Tuning a nanobody against a Campylobacter fetus response regulator

A phenylalanine on a beta strand, with its backbone available for pairing, is the landmark of this site. The target is a response regulator transcription factor from Campylobacter fetus, possibly just one domain of it, and the binder is a 126-residue nanobody. All structures here are models, and the effects on binding are computed from them, not measured.

Target sequence: MRLGKLKGFDILVVEDCYMARTALKLGLKQYCRCYYEASNGSKGIEIFKNHKIDIIITGIHMPLLNGLEMIEDIKKVKPQQSFIVITSYDTL

Starting nanobody: DVQLVESGGGLVQAGGSLRLSCAASGFDLDILVMYWGRQAPGKGREWVSGIIVVVGYAAYASSVKGRFTISRDNAKNTLYLQMNNLKPEDTALYYCVKPDTDPPIIILTAIYNGYWGQGTQVTVSS

Here is the predicted structure of the unmutated complex.
């Protein structure tokens, strides 16, 4: 996985925590080609299906469809999809 | 060739501060994730902190949260760990870690296979 060329990459952030999602947006949007975000796994899959997504940054603990379930569903369609898994605020 | 060279360790009194540096070569720090790990005497390796490098989004082990700050300087290709309010239990060999880029999944809060540096010793006296 290569992030050295983020300007050519479409990124999807899936995170239910508003503060975490906002922090990632502020840091990533200026560096990537297209920036997408979702607050749950179901919406994340919808965006993945409608756009070319190079990297998905996802939390684990989300309502409706959690991050692990989302990863498993996406990998059935695109086994080589790149992910970064972040933890919820209180993990560790 | 990937190389990671840690420095800035030393002997410090409890309550003191140190700043560790990790000079990286063979890759640019505009990669996805970097970590700090440590290994205390007689113990296994432990994840300390991770950062999504380009955005500065960071996570910390509960034992260091509020005291340690991970950061980077992309111009110098260097990762930092600012350690404040050091405690004797922080005594360890500290490593920076570059994750293996082959796996399609990278976990910010756990070190999954990667390239470990040589380490820099931090010793905190009571």
């Amino acid at each position: 996985m290569r992030l050295g060329k983020l300007k050519g990459f479409d990124i999807l952030v899936v995170e239910d925590c508003y503060m975490a999602r906002t922090a990632l947006k502020l840091g990533l949007k200026q560096y990537c080609r297209c920036y997408y975000e979702a607050s749950n796994g179901s919406k994340g899959i919808e965006i993945f299906k409608n756009h070319k997504i190079d990297i998905i940054i996802t939390g684990i603990h989300m309502p409706l469809l959690n991050g692990l379930e989302m990863i498993e569903d996406i990998k059935k369609v695109k086994p080589q999809q790149s992910f970064i898994v972040i933890t919820s605020y209180d993990t560790l | 060739d990937v190389q990671l060279v840690e420095s800035g360790g030393g002997l410090v009194q409890a309550g003191g501060s140190l700043r560790l540096s990790c000079a990286a070569s063979g890759f640019d720090l505009d990669i996805l994730v970097m970590y700090w790990g440590r290994q205390a005497p007689g113990k296994g390796r432990e994840w300390v902190s991770g950062i999504i490098v380009v955005v500065g989004y960071a996570a910390y082990a509960s034992s260091v949260k509020g005291r340690f700050t991970i950061s980077r300087d992309n111009a110098k290709n260097t990762l930092y760990l600012q350690m404040n309010n050091l405690k004797p239990e922080d005594t360890a060999l500290y490593y920076c870690v570059k994750p293996d880029t082959d796996p399609p999944i990278i976990i910010l809060t756990a070190i999954y296979n990667g390239y470990w540096g040589q380490g820099t010793q931090v010793t905190v006296s009571s």

Numbering runs sequentially along each chain, without an antibody scheme. At the start, CDR3 residues Pro104, Ile106 and Leu108 make backbone hydrogen bonds to the target strand carrying that phenylalanine, Phe83, and Val85. CDR2 covers the helix around target Leu24, and CDR1 lies near the target's N-terminus. Mutations are always in the nanobody, and each mutant is built on and compared with the baseline, the best design so far.

Asp30Ile with Val55Met leaves predicted binding about unchanged. Position 30 trades target Gly4 for Phe9, and methionine adds target Leu24 to valine's contacts with Gly27 and Leu28. However, the pose shifts and binder Tyr57 loses target Ala20, which may offset the gains. The start remains the baseline.

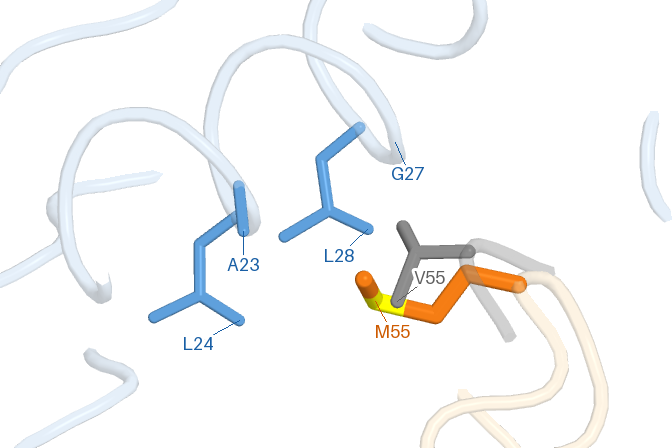
Val55Met beside target Leu24, Gly27 and Leu28, with the old side chain gray, the new one orange and target residues blue. In every panel, a dashed line is a polar contact in that particular model; the text counts only contacts that most of the models share.

Ile31Pro with Tyr57Asp scores far below the baseline. Tyr57 had covered target Ala20, Ala23, Leu24 and Ile86, while Ile31 only grazed target Leu3. The mutant cannot be placed reliably. A charge on that nonpolar patch is a plausible cause, though proline could also distort CDR1.

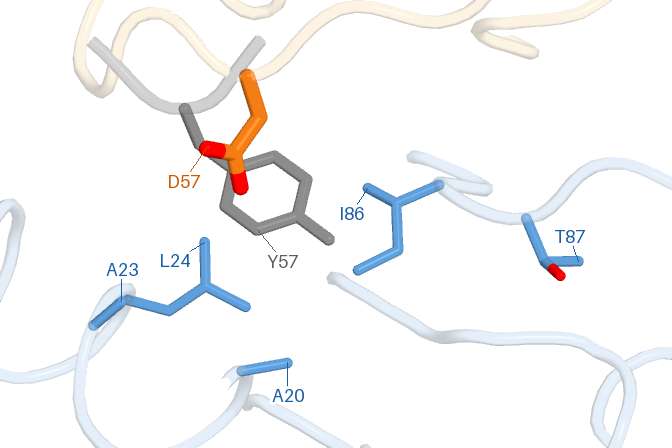
Tyr57Asp with target Ala20, Ala23, Leu24 and Ile86.

Combining Leu32Pro, Pro104Met and Ile107Thr reduces predicted binding. The original residues meet target Met1, Phe83 and Val85 respectively, but without a trustworthy model of the new complex, the contacts cannot explain the loss.

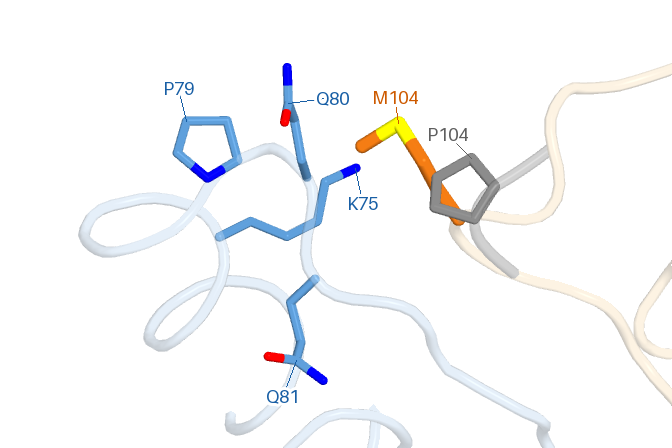
Pro104Met near target Lys75, Pro79 and Gln80.

The mutant carrying Asp30Ile, Ile52Leu and Pro103Asp scores far above the baseline and replaces it. The contacts do not show why. Position 30 leaves target Gly4, position 52 goes from packing against target Ile84 to brushing it and Leu24, and position 103 has no stable partner before or after.

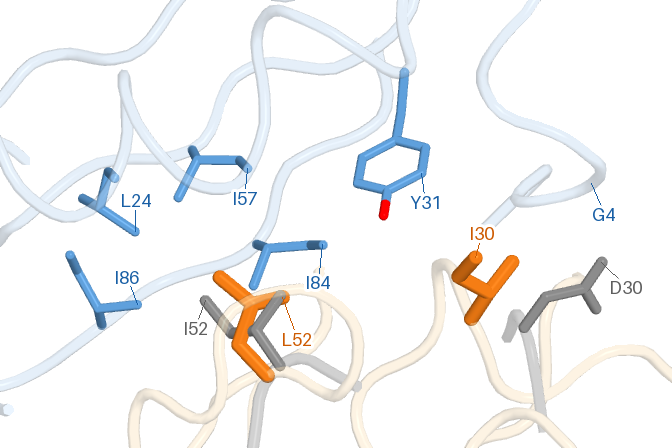
Asp30Ile and Ile52Leu with target Gly4, Leu24 and Ile84.

With Tyr57Ser and Asp103Glu, predicted affinity is much lower. The tyrosine ring lay against target Leu24, Ile86 and Leu92, whereas serine just reaches target Tyr89. Position 103 stays out of steady contact, so the missing ring is the likelier cause.

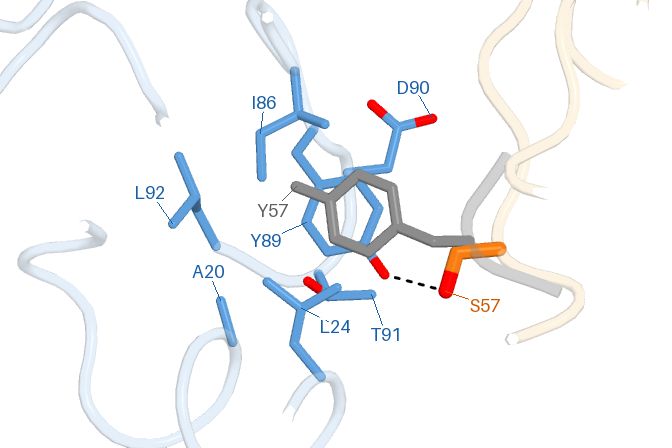
Tyr57Ser among target Leu24, Ile86, Tyr89 and Leu92.

Val55Met with Ile107Phe improves predicted binding, and both are carried forward. The long, flexible methionine again extends to target Leu24, while phenylalanine takes over the packing against target Val85. Both suit nonpolar surfaces, but neither is tested alone, and Val55Met brought no net gain in its earlier pairing.

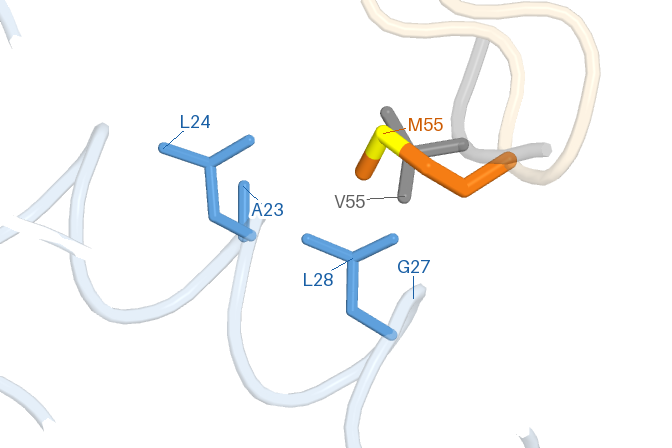
Val55Met with target Ala23, Leu24, Gly27 and Leu28.

Asp103Ser, Pro104Arg and Ile106Leu together score level with the baseline and are not kept. Arginine adds hydrogen bonds to target Gln80 and Ser82, and the backbone pairing survives at both 104 and 106. The new polar bonds may do little more than replace bonds to water.

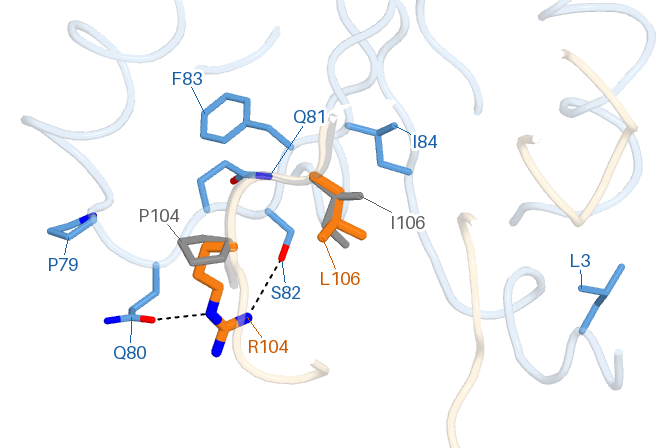
Pro104Arg and Ile106Leu with target Gln80, Ser82, Phe83 and Ile84.

For Ile106Trp plus Thr109Leu, predicted binding is sharply reduced. Tryptophan keeps the backbone bonds and adds packing against target Ile84, and leucine sits more firmly on target Thr87. Nothing in those contacts accounts for the drop, though the extra bulk may fit poorly.

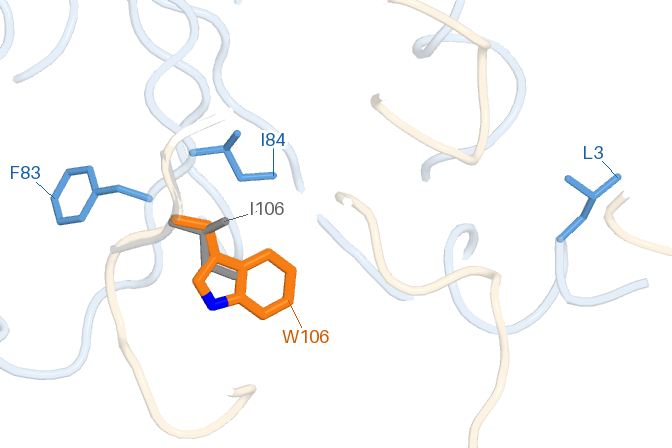
Ile106Trp beside target Leu3, Phe83 and Ile84.

Thr101Ile, Asp103Leu and Thr109Val give a much lower predicted affinity. Positions 101 and 103 remain without lasting contacts, and 109 swaps a glancing touch on target Thr87 for one on Ser88. Possibly the loop pays for hydrophobic surface that it cannot bury.

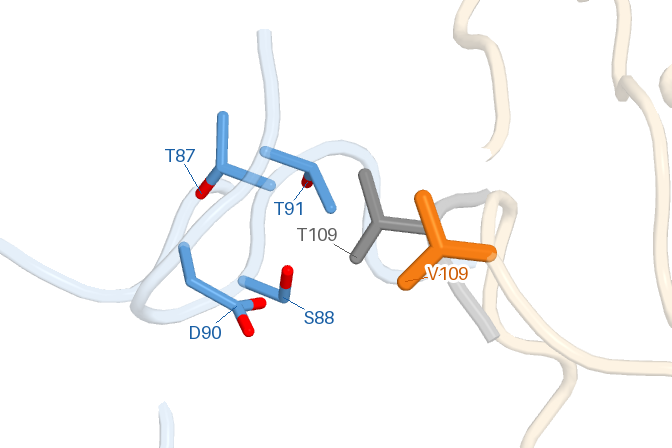
Thr109Val near target Thr87 and Ser88.

Tyr57Thr with Ala59Val scores far below the baseline, and no dependable pose emerges. Ala59 hardly touched target Asp90, while Tyr57 covered target Leu24 and Ile86, so suspicion again falls on removing the ring.

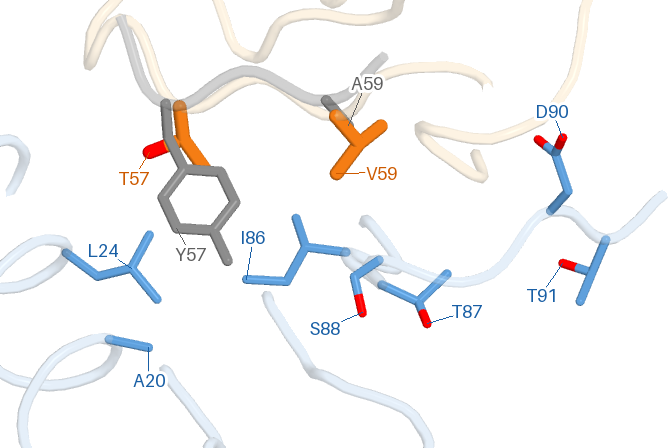
Tyr57Thr and Ala59Val with target Leu24, Ile86 and Asp90.

Pairing Tyr57Gly with Ile105Val lowers predicted affinity. Glycine gives up target Leu24 and Ile86, and the shorter valine holds target Phe83 but loses Lys75. Binder Val54 gains target Leu28 as Leu52 loses target Ile84. Both mutations remove packing, so either could contribute.

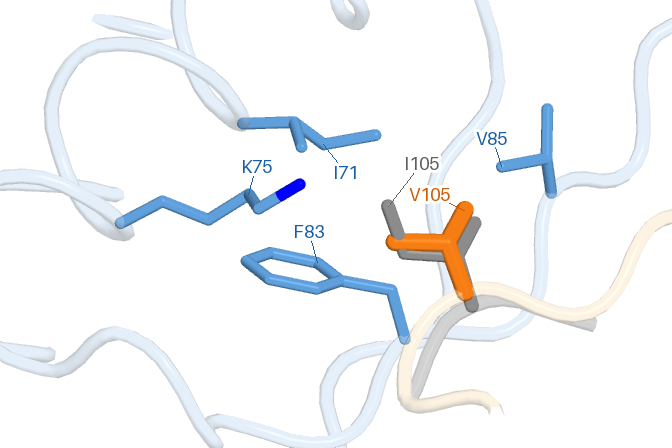
Ile105Val among target Ile71, Lys75, Phe83 and Val85.

After Leu32Pro and Asp103Asn, predicted binding is essentially unchanged, and the baseline stays. Proline meets target Met1 where leucine had no steady partner, and binder Ile30 and Ile31 pick up target Phe9 and Ile84. More contacts do not necessarily make a better design.

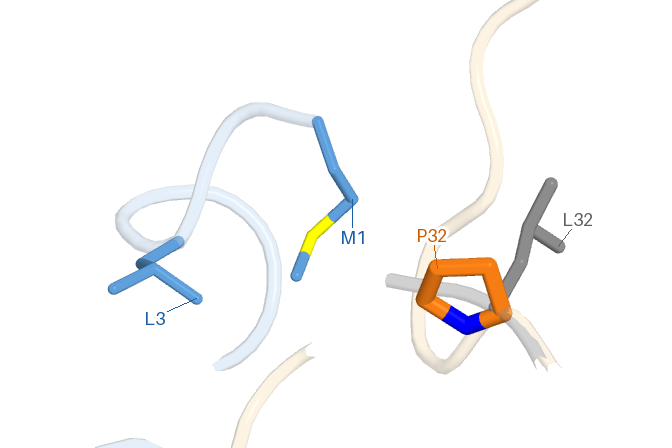
Leu32Pro near target Met1 and Leu3.

Thr101Asp with Phe107Asn greatly reduces predicted binding. Position 107 leaves target Val85 for Thr87 and a hydrogen bond to the Tyr89 backbone. The pose moves, and binder Tyr57 loses target Ile86. The polar bond looks like a poor trade for nonpolar packing, although the noncontacting Asp101 may also matter.

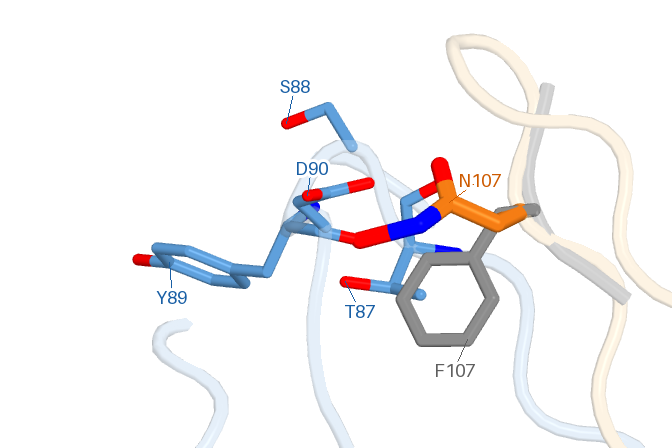
Phe107Asn with target Thr87 and Tyr89, the old binder overlaid on the new pose.

Asp102Gln with Pro104Thr scores above the baseline and becomes the new one. Threonine keeps the backbone bond to target Phe83, hydrogen-bonds to Lys75 and rests against Gln80. Elsewhere, binder Ile30, Leu32 and Ile105 gain target Phe9, Leu6 and Ile71 respectively. A small, polar, strand-favoring residue seems well suited here, but Gln102 could help indirectly despite lacking a steady contact.

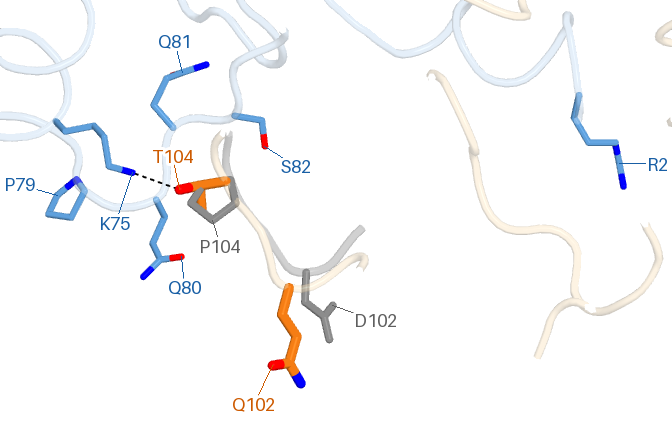
Pro104Thr and Asp102Gln with target Arg2, Lys75 and Gln80.

Predicted affinity with Asp28Tyr, Leu32Phe and Leu52Thr is much lower. Tyrosine finds target Arg2, but phenylalanine loses leucine's hold on target Leu6, Ile55 and Ile84, and Thr52 only skims target Ile86. The pose shifts, costing binder Val33 and Val54 their packing. The rigid ring may not fit where leucine did.

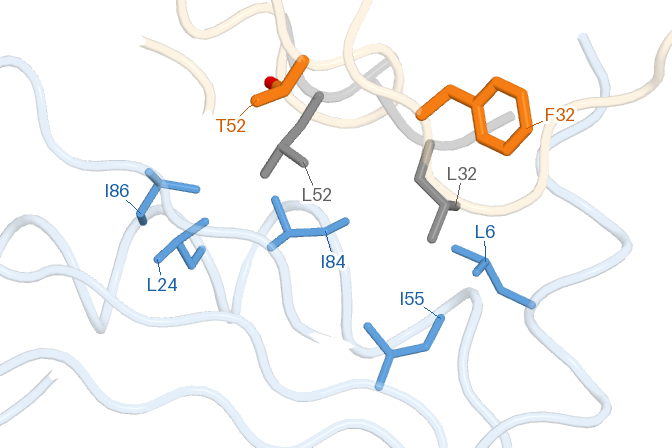
Leu32Phe and Leu52Thr with target Leu6, Ile55, Ile84 and Ile86.

Ile30Leu, Val54Ile and Leu108Phe score far below the baseline. Position 30 trades target Phe9 for Arg2, position 54 trades target Leu6 for Leu3, and 108 keeps its partners. Binder Leu32 loses its whole hydrophobic cluster, suggesting that even conservative changes can dislodge a neighbor.

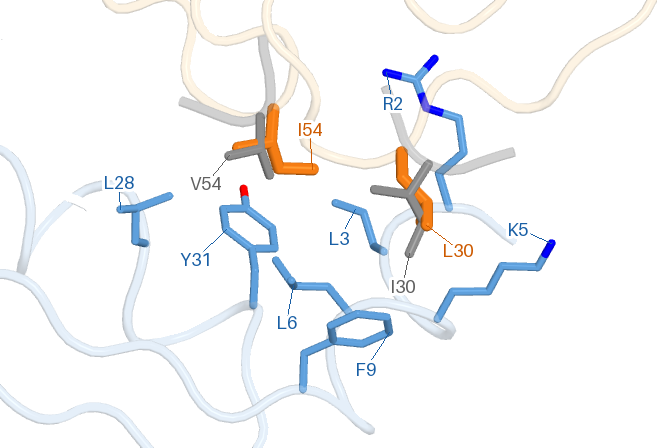
Val54Ile and Ile30Leu with target Arg2, Leu3, Leu6, Phe9 and Tyr31.

With Leu29Asp, Met55Ser and Thr104Met, predicted binding is reduced. Serine falls short of target Leu24, Met104 loses the hydrogen bond to target Lys75, and binder Ile105 comes off target Ile71 and Lys75. Asp29's faint contact with target Arg2 apparently does not compensate.

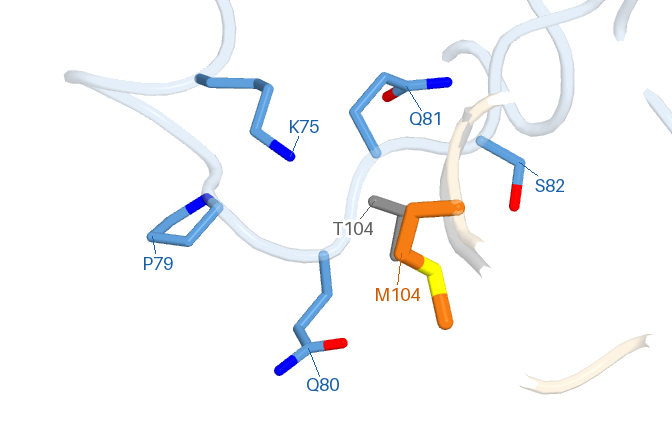
Thr104Met near target Lys75 and Gln80.

Asp28Tyr, Thr104Leu and Phe107Val lower predicted affinity by a large margin. Tyr28 reaches target Arg2, and Val107 still meets target Val85. Once more, the bond from 104 to target Lys75 disappears along with Ile105's packing on that helix, hinting that the two are linked.

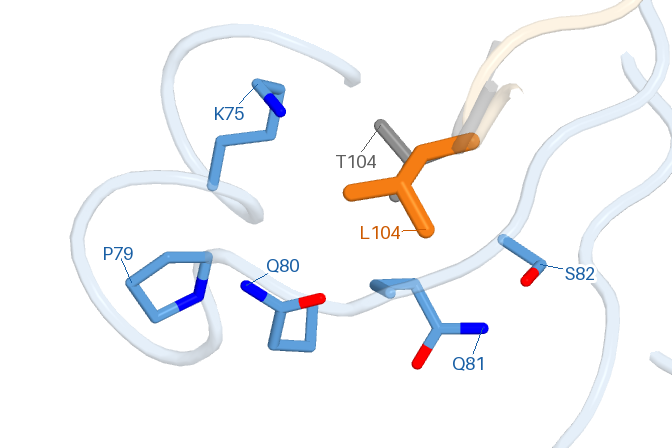
Thr104Leu near target Lys75 and Gln80.

Asp28Thr, Ile30Asp and Thr109Ser score about even with the baseline, which stands. Asp30 replaces packing against target Lys5 and Phe9 with a salt bridge to Lys5, perhaps a fair exchange. Ser109 lets go of target Ser88, and position 28 has no steady partner either way.

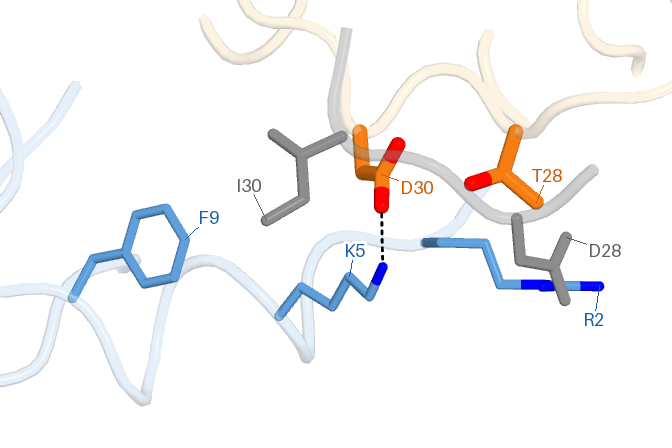
Ile30Asp and Asp28Thr with target Arg2, Lys5 and Phe9.

The best design overall carries Asp30Ile, Ile52Leu, Val55Met, Asp102Gln, Pro103Asp, Pro104Thr and Ile107Phe. It scores far above the start, and its interface is modeled with confidence.

Final sequence: DVQLVESGGGLVQAGGSLRLSCAASGFDLIILVMYWGRQAPGKGREWVSGILVVMGYAAYASSVKGRFTISRDNAKNTLYLQMNNLKPEDTALYYCVKPDTQDTIIFLTAIYNGYWGQGTQVTVSS

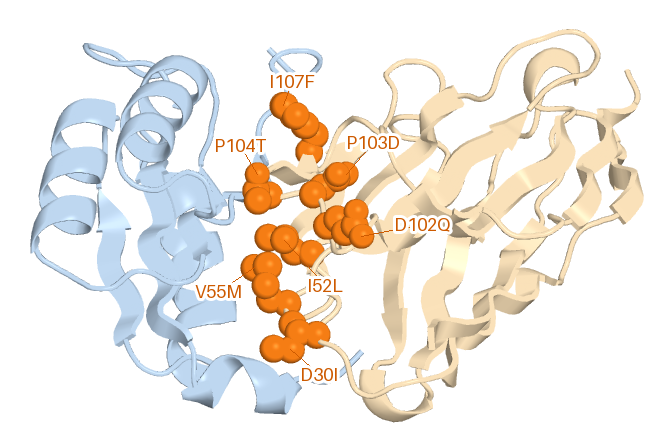
The final complex, with the target pale blue, the binder pale orange and side chains that differ from the start as orange spheres.

For this target, the predictions favor a CDR3 that pairs its backbone with target Phe83 and Val85 through positions 104, 106 and 108. Along that strand, they prefer a hydrogen-bonding threonine at 104 facing target Lys75, isoleucine at 105, moderately sized aliphatic residues at 106 and 108, and a hydrophobe such as phenylalanine at 107. In CDR2, they favor Tyr57 over target Leu24 and Ile86, with a long nonpolar Met55 and a compact Val54 nearby. In CDR1, Leu32 fits against target Leu6, Ile55 and Ile84, while position 30 appears to accept either packing or a salt bridge.

Because the mutations come in groups, these preferences are inferences. The most consistent warning is against replacing Tyr57 with something small or charged, since every such mutant scores lower. The predictions also discourage aromatic bulk at 32, 106 or 108, small polar residues at 107, and added hydrophobic side chains at 101, 103 and 109.